The target is the DH domain of human FYVE, RhoGEF and PH domain-containing protein 6.

Target sequence: KVHHIAKEIMSSEKVFVDVLKLLHIDFRDAVAHASRQLGKPVIEDRILNQILYYLPQLYELNRDLLKELEERMLHWTEQQRIADIFVKKGPYLKMYSTYIKEFDKNIALLDEQCKKNPGFAAVVREFEMSPRCANLALKHYLLKPVQRIPQYRLLLTDYLKNLIEDAGDYRDTQDALAVVIEVANHANDT

Starting binder sequence: MTLEERLQRLKRFFRENGFGFIADELERELRELIKENPEGADFAIEFFEILMEEVKERKRREAQ

A model of the two together, with the target as the first chain:
């Protein structure tokens, strides 16, 4: 049971890191490719960076988190621990608070640019039609970091329920849950 | 307000304000979660209520 939940935490993290890569790498590459074909930028760098705000930092954070989870799953025993990884990354999870607070502005900026910049709109549309996007709009992928924080709470709560109180991971799982909950508190503080 | 009432309020708000894709995701993710794990659903709803308030604040500033 504990092993199944830990595996679900890792496998869902892998899916999420793939989403961050799609946004941070693949979409930027699509824009850069279109700019080279046009012979000039299809969109100003400052505007693109604002639309994709914090995604490079989130990608790095979560890629590291996934790497540590994968190492623990390779050597899984009943004494294995995973919650300390979340506690250690805790200070960096507050970046999600900022992402959430800026989300509506950045989506509005994306929409505005698609309305007034046909070259950029074409890039977005072509990207969304690619097999990588699985018939989902770019905005669906941009929402995923907002959805991930509640998902961490669900997964870690389920993990905690299946630990005995003297398990090595019990206290760290309680602390990890507190860290995840604090992301919401941090967002409200501004 | 009940969790279901809060969910319906969020969905209506996002549809009316140009964020229909958020309303769709809320329905898909939270419809069963409210029944199966009300505490988890409450946290998720709270998260999207933060986003709703950010949208309201931005629109108020733009209307000035």
């Amino acid at each position: 049971k504990v092993h199944h939940i830990a595996k679900e935490i890792m496998s869902s993290e892998k899916v999420f890191v793939d989403v961050l890569k799609l946004l941070h790498i693949d979409f930027r590459d699509a824009v850069a490719h279109a700019s080279r074909q046009l012979g000039k930028p299809v969109i100003e760098d400052r505007i693109l960076n604002q639309i994709l705000y914090y995604l490079p930092q989130l990608y790095e954070l979560n890629r590291d988190l996934l790497k540590e989870l994968e190492e623990r799953m390779l050597h899984w025993t009943e004494q294995q621990r995973i919650a300390d990884i979340f506690v250690k990354k805790g200070p960096y999870l507050k970046m999600y608070s900022t992402y959430i607070k800026e989300f509506d502005k950045n989506i509005a900026l994306l929409d505005e640019q698609c309305k007034k910049n046909p070259g950029f709109a074409a890039v977005v549309r072509e990207f969304e039609m690619s097999p990588r996007c699985a018939n989902l709009a770019l905005k669906h992928y941009l929402l995923k970091p907002v959805q991930r924080i509640p998902q961490y709470r669900l997964l870690l709560t389920d993990y905690l329920k299946n630990l005995i109180e003297d398990a090595g991971d019990y206290r760290d799982t309680q602390d990890a849950l507190a860290v995840v909950i604090e992301v919401a508190n941090h967002a409200n503080d501004t | 307000m009940t969790l279901e009432e809060r969910l319906q309020r969020l969905k209506r708000f996002f549809r009316e304000n140009g964020f229909g894709f958020i309303a769709d995701e809320l329905e898909r993710e939270l419809r069963e979660l409210i029944k199966e794990n009300p505490e988890g659903a409450d946290f998720a709803i709270e998260f999207f209520e933060i986003l709703m308030e950010e949208v309201k604040e931005r629109k108020r500033r733009e209307a000035q």

Every structure here, like every gain, loss or tie, is a computational estimate rather than a measurement.

## Mutant 1: F19Y/E54L

The binder's loop residue F19 touches target D104 and I107, while E54 in helix 3 forms a salt bridge with target K101. Is F19Y/E54L predicted to strengthen or weaken binding?

Neither; predicted binding stays about the same. Y19 adds hydrogen bonds to target D104, and L54 trades the salt bridge for contact with target I100. The effects may be small or may cancel. The starting design remains the parent.

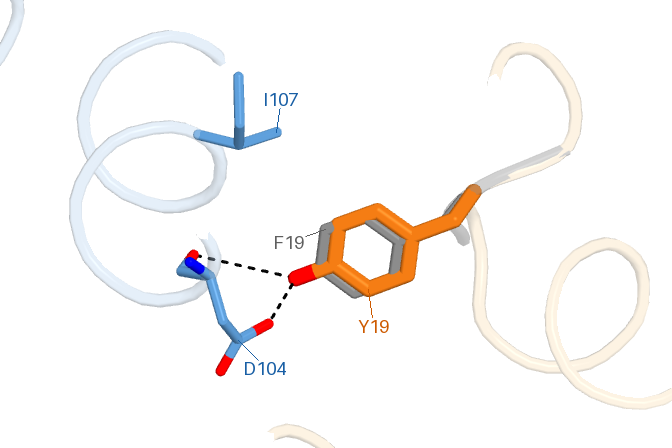
F19Y beside target D104 and I107, with the old side chain gray, the new one orange and target residues blue. These views use one predicted model apiece and draw its polar contacts as dashes; a bond that most other predictions lack is treated as absent in the text.

## Mutant 2: F43H

F43, in binder helix 3, lies against target I149, P150, R153, V180 and I181. How does F43H alter recognition of the target?

Predicted recognition worsens greatly. H43 reaches only target R153, and its hydrogen bond there apparently cannot make up for leaving the hydrophobic patch.

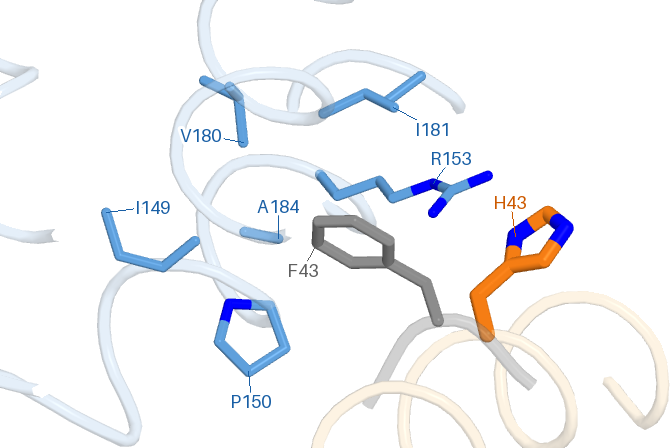
F43H with target I149, P150, R153, V180, I181 and A184.

## Mutant 3: N37D/A44Y/E54L

The binder's loop residue N37 grazes target L154, A44 in helix 3 touches target P150, and E54 pairs with target K101. Is binding preserved in N37D/A44Y/E54L?

It is predicted to be preserved and greatly improved, so this becomes the parent. Y44 keeps the P150 contact and hydrogen-bonds to target Q147 in place of binder E29. L54 meets target I100 and K101, while D37 stays peripheral. Added nonpolar packing may help, but no mutation can be credited alone.

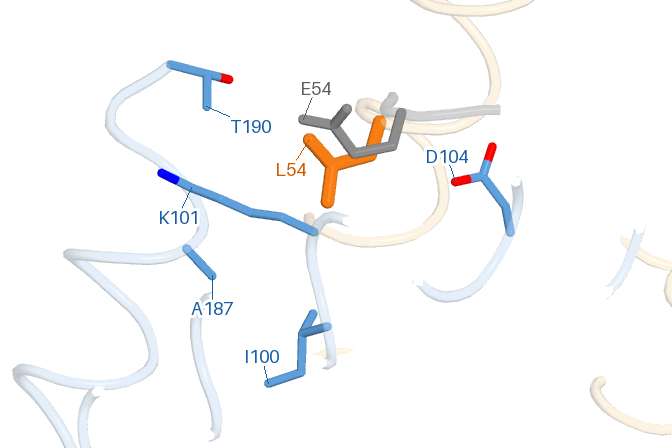
E54L with target I100, K101, D104, A187 and T190.

## Mutant 4: Y44V

Binder Y44 contacts target Q147 and P150. What is the expected affinity change for Y44V?

None to speak of is predicted, and Y44 stays. V44 touches target L154 instead, while binder E39 and E46 gain salt bridges to target K161 and R153. These may offset the lost hydrogen bond.

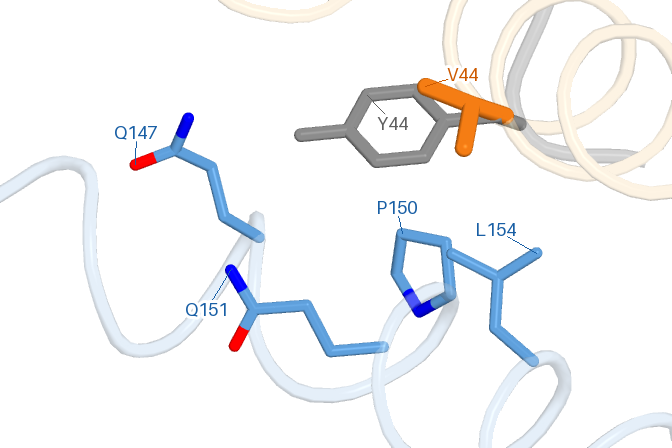
Y44V with target Q147, P150, Q151 and L154.

## Mutant 5: F43Q/F47W/L51V

Along binder helix 3, F43 touches target P150, R153, I181 and A184; F47 covers target I100, V146, I149, P150 and A184; and L51 meets target F103. Does F43Q/F47W/L51V gain or lose affinity?

Neither; computed affinity is about level, and the parent stands. Q43 keeps only target R153, and V51 makes little contact. W47 covers much the same patch and hydrogen-bonds to the backbone of target V146, perhaps compensating for its smaller neighbours.

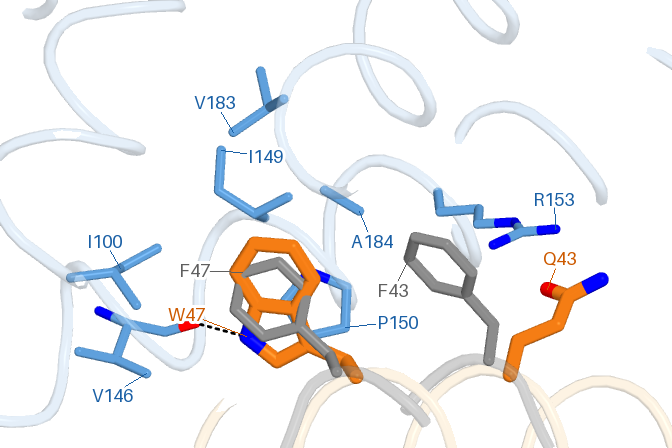
F47W and F43Q with target I100, V146, I149, P150, R153, V183 and A184.

## Mutant 6: F47V/F48T/L51Y

Binder F47 occupies the hydrophobic patch around target I149, F48 touches target L143, V146 and Q147, and L51 meets target F103. Is F47V/F48T/L51Y predicted to strengthen or weaken binding?

It is predicted to weaken it greatly. The binder docks differently, with V47 on target Q147 and Q151, Y51 on target V146, and T48 lacking a steady partner. Removing two adjacent rings probably takes away bulk that seats the helix.

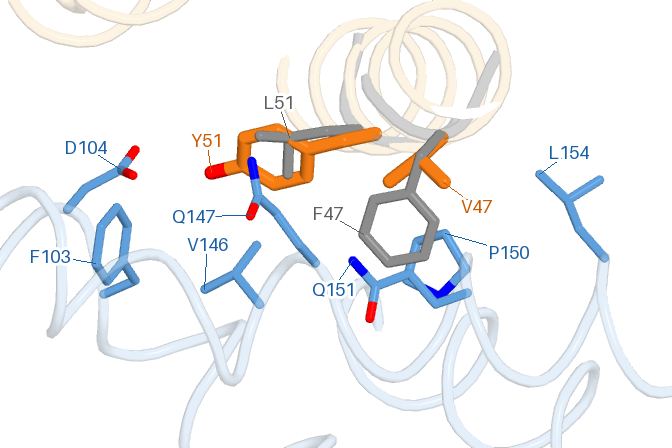
F47V and L51Y near target F103, V146, Q147 and Q151, with the old binder laid onto the new pose.

## Mutant 7: F21E/R58E

F21 in binder helix 2 contacts target F103, I107, K139 and L143. R58 in helix 3 touches target K105 and forms a salt bridge with target D104. How does F21E/R58E alter recognition?

Modelled recognition is far worse. The binder cannot be placed reliably, so its new contacts are unknown. A charge on a hydrophobic patch and an acid beside target D104 are both plausible causes.

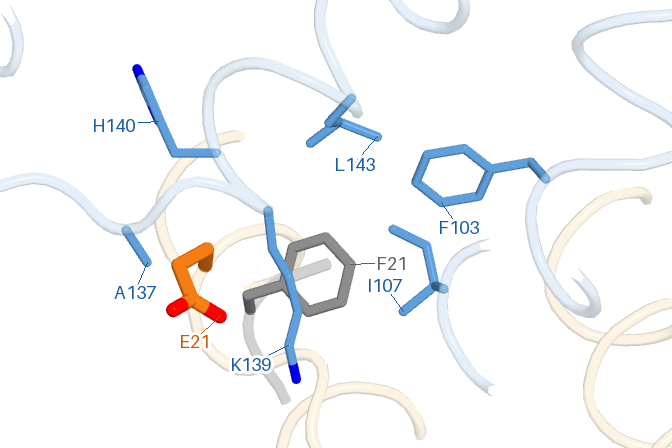
F21E with target F103, I107, K139 and L143.

## Mutant 8: I22M

I22 in binder helix 2 rests on target L143. Is binding preserved in I22M?

No, predicted binding is reduced. M22 keeps L143 and adds target F103, but binder E25, F48 and I50 lose target Q147, V146 and A184, respectively. The longer side chain may disturb the fit elsewhere.

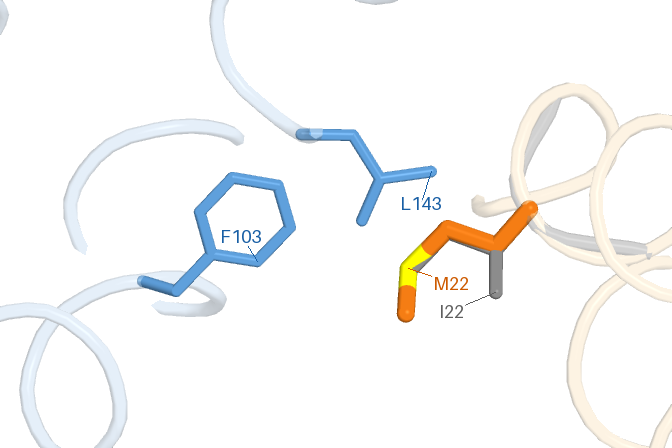
I22M with target F103 and L143.

## Mutant 9: F19Y

Binder F19 sits against target D104 and I107. What is the expected affinity change for F19Y alone?

Essentially none is predicted, so F19 stays. Y19 touches only target I107, without the hydrogen bonds of mutant 1, suggesting that its hydroxyl has no dependable role.

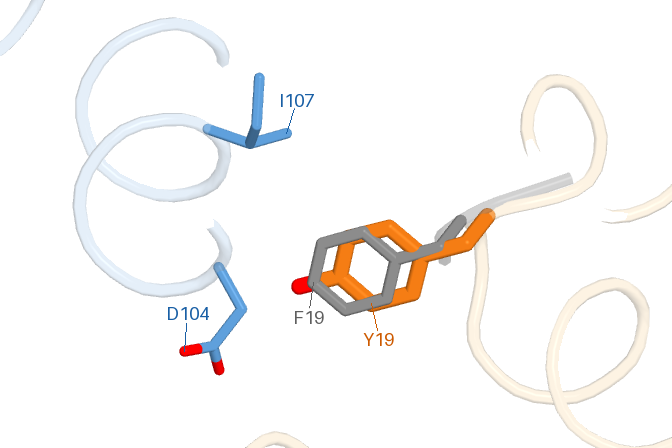
F19Y with target D104 and I107.

## Mutant 10: R58K

Binder R58 pairs with target D104 and lies along target K105. Does R58K gain or lose affinity?

It loses predicted affinity. K58 keeps the salt bridge but not the K105 contact, and binder F43 and I50 lose some packing. Charge alone seems insufficient; arginine's reach and broad tip may matter.

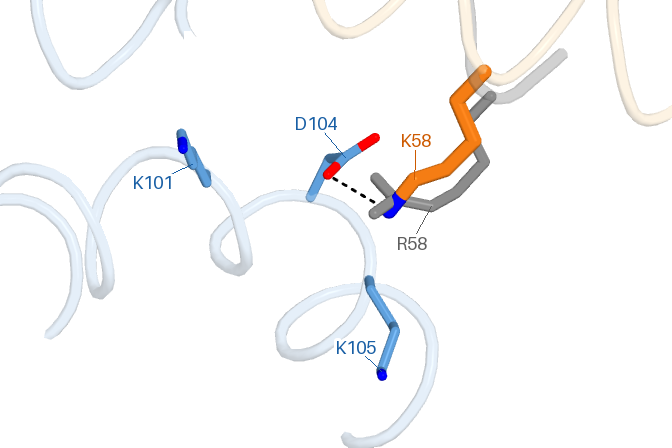
R58K with target K101, D104 and K105.

## Mutant 11: R58Q

R58Q puts a neutral amide where the binder's arginine meets target D104 and K105. Is it predicted to strengthen or weaken binding?

It is predicted to weaken it. Q58 only brushes target D104 and cannot form a salt bridge, which fits a need for both charge and reach.

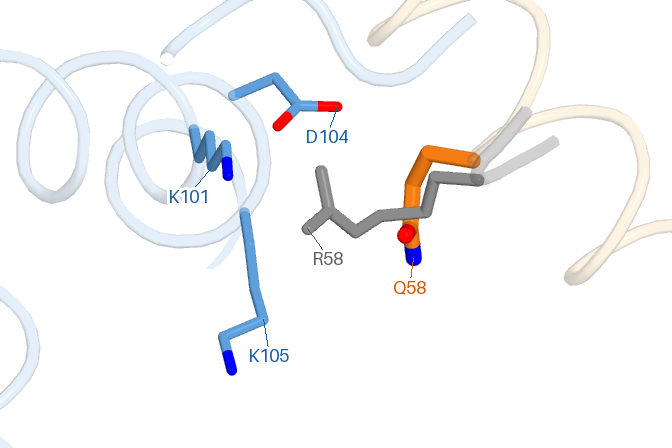
R58Q with target K101, D104 and K105.

## Mutant 12: I50L

I50 in binder helix 3 touches target A184, A187 and N188. How does I50L alter recognition?

Predicted recognition is about unchanged, and I50 stays. L50 keeps only target N188, but binder L54 gains that residue too, and R58 hydrogen-bonds to the backbone of target K101, possibly balancing the losses.

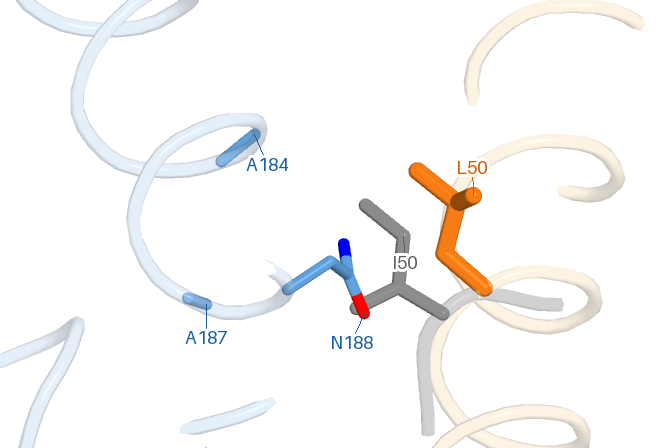
I50L with target A184, A187 and N188.

## Mutant 13: F43E

Binder F43 lies on target P150, R153, I181 and A184. Is binding preserved in F43E?

Predicted binding is preserved and slightly improved, making this the parent. E43 gives up the hydrophobic patch but forms a salt bridge with target R153. Charge pairing may repay that loss better than histidine's hydrogen bond, although mutant 2 has a different parent.

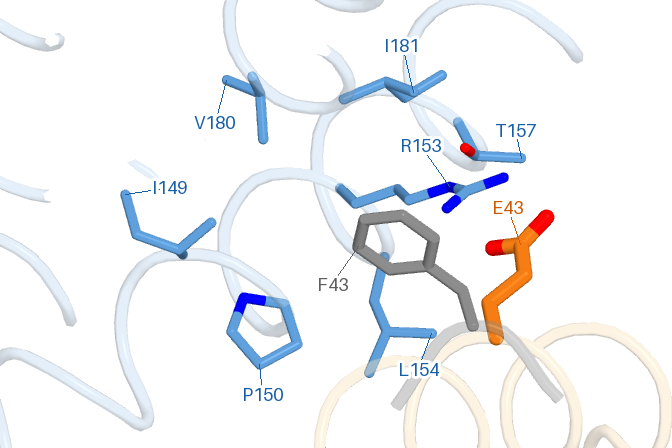
F43E with target I149, P150, R153, V180 and I181.

## Mutant 14: F47I

Binder F47 spans target I100, V146, I149, P150 and A184. What is the expected affinity change for F47I?

A large decrease is predicted. The binder shifts, I47 settles on target Q147, P150 and Q151, and binder F19 and F21 lose target I107. With no ring at position 43, isoleucine may be too small to hold the helix in place.

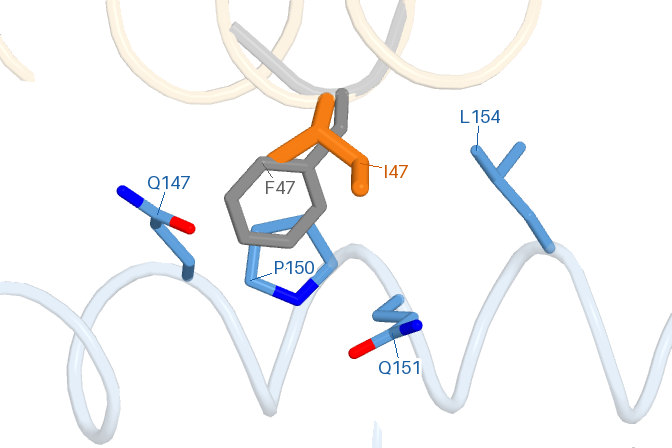
F47I near target Q147, P150, Q151 and L154, with the old binder laid onto the new pose.

## Mutant 15: Y44N

Binder Y44 hydrogen-bonds to target Q147 and now touches both target P150 and L154. Does Y44N gain or lose affinity?

It loses a great deal of predicted affinity. N44 scarcely reaches P150 or L154, and binder E29 takes over the bond to Q147. Since valine is tolerated in an earlier parent, lost nonpolar packing is the likelier cause.

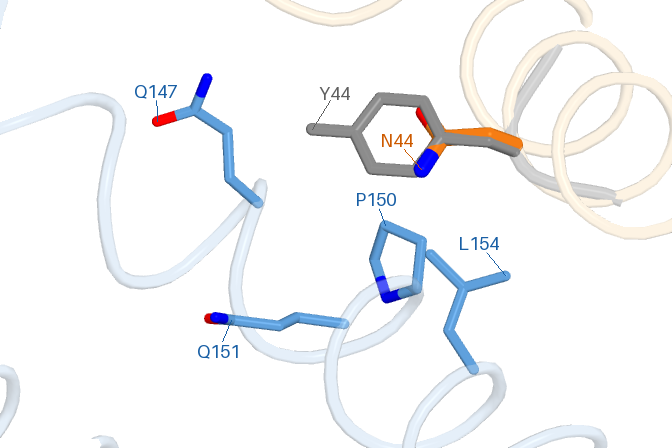
Y44N with target Q147, P150, Q151 and L154.

## Mutant 16: E43F/F47I

Binder E43 pairs with target R153, while F47 covers the patch around target I149, P150 and A184. Is E43F/F47I predicted to strengthen or weaken binding?

It is predicted to strengthen it slightly, and this becomes the parent. F43 spreads over target I149, P150, R153, V180, I181 and A184, and I47 sits on P150 and A184. Only position 43 differs from mutant 14, so the restored ring probably supplies the anchoring that isoleucine lacks.

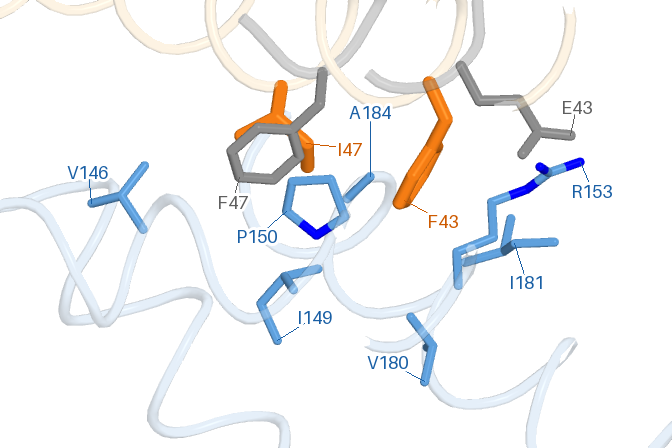
F47I and E43F with target I149, P150, R153, V180, I181 and A184.

## Mutant 17: E25H/Y44F

E25 in binder helix 2 touches target L143 and hydrogen-bonds to target H140 and Q147. Binder Y44 also bonds to Q147 and rests on target P150. How does E25H/Y44F alter recognition?

Predicted recognition worsens. H25 keeps L143 and Q147 but loses H140, while F44 keeps P150 but has no hydroxyl for Q147. The thinner hydrogen-bond network may be responsible, though neither mutation is tested alone.

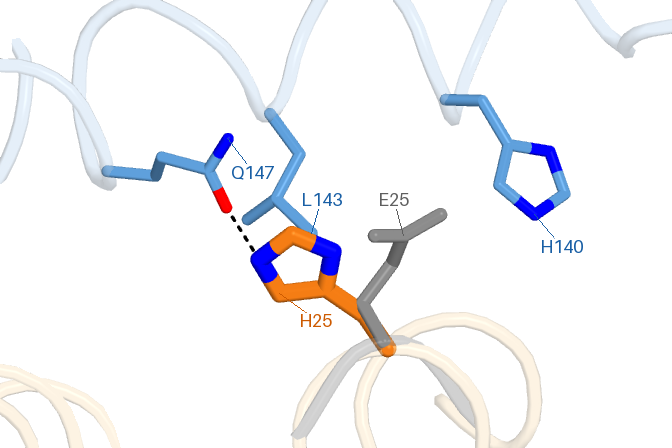
E25H with target H140, L143 and Q147.

## What the target wants

The best design is mutant 16, which carries N37D/A44Y/F47I/E54L relative to the start and is predicted to bind far better.

Final binder sequence: MTLEERLQRLKRFFRENGFGFIADELERELRELIKEDPEGADFYIEIFEILMELVKERKRREAQ

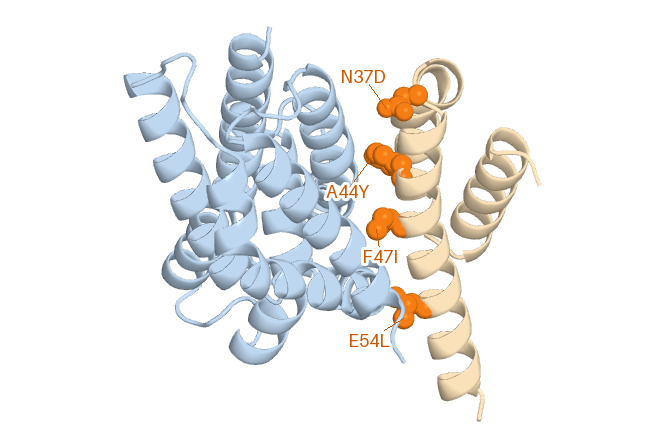
The final complex, with the target pale blue, the binder pale orange and side chains that differ from the start as orange spheres.

The predictions favor a hydrophobic face on binder helix 3, with an aromatic ring at position 43 or 47 over target I149, P150 and A184. With F47 present, glutamate at 43 can pair with target R153; with F43 present, isoleucine suits 47. Binder position 44 favors nonpolar packing from tyrosine or valine, and 58 favors arginine beside target D104. The best design also keeps F21, I22 and F48 around target L143, E25 at target H140 and Q147, and L54 on target I100 and K101. Binder positions 19 and 50 tolerate conservative changes.

The predictions disfavor losing both rings at binder positions 43 and 47, as well as histidine at 43, asparagine at 44, methionine at 22, and lysine or glutamine at 58. They also argue against F21E/R58E, F47V/F48T/L51Y and E25H/Y44F, each judged only as a combination.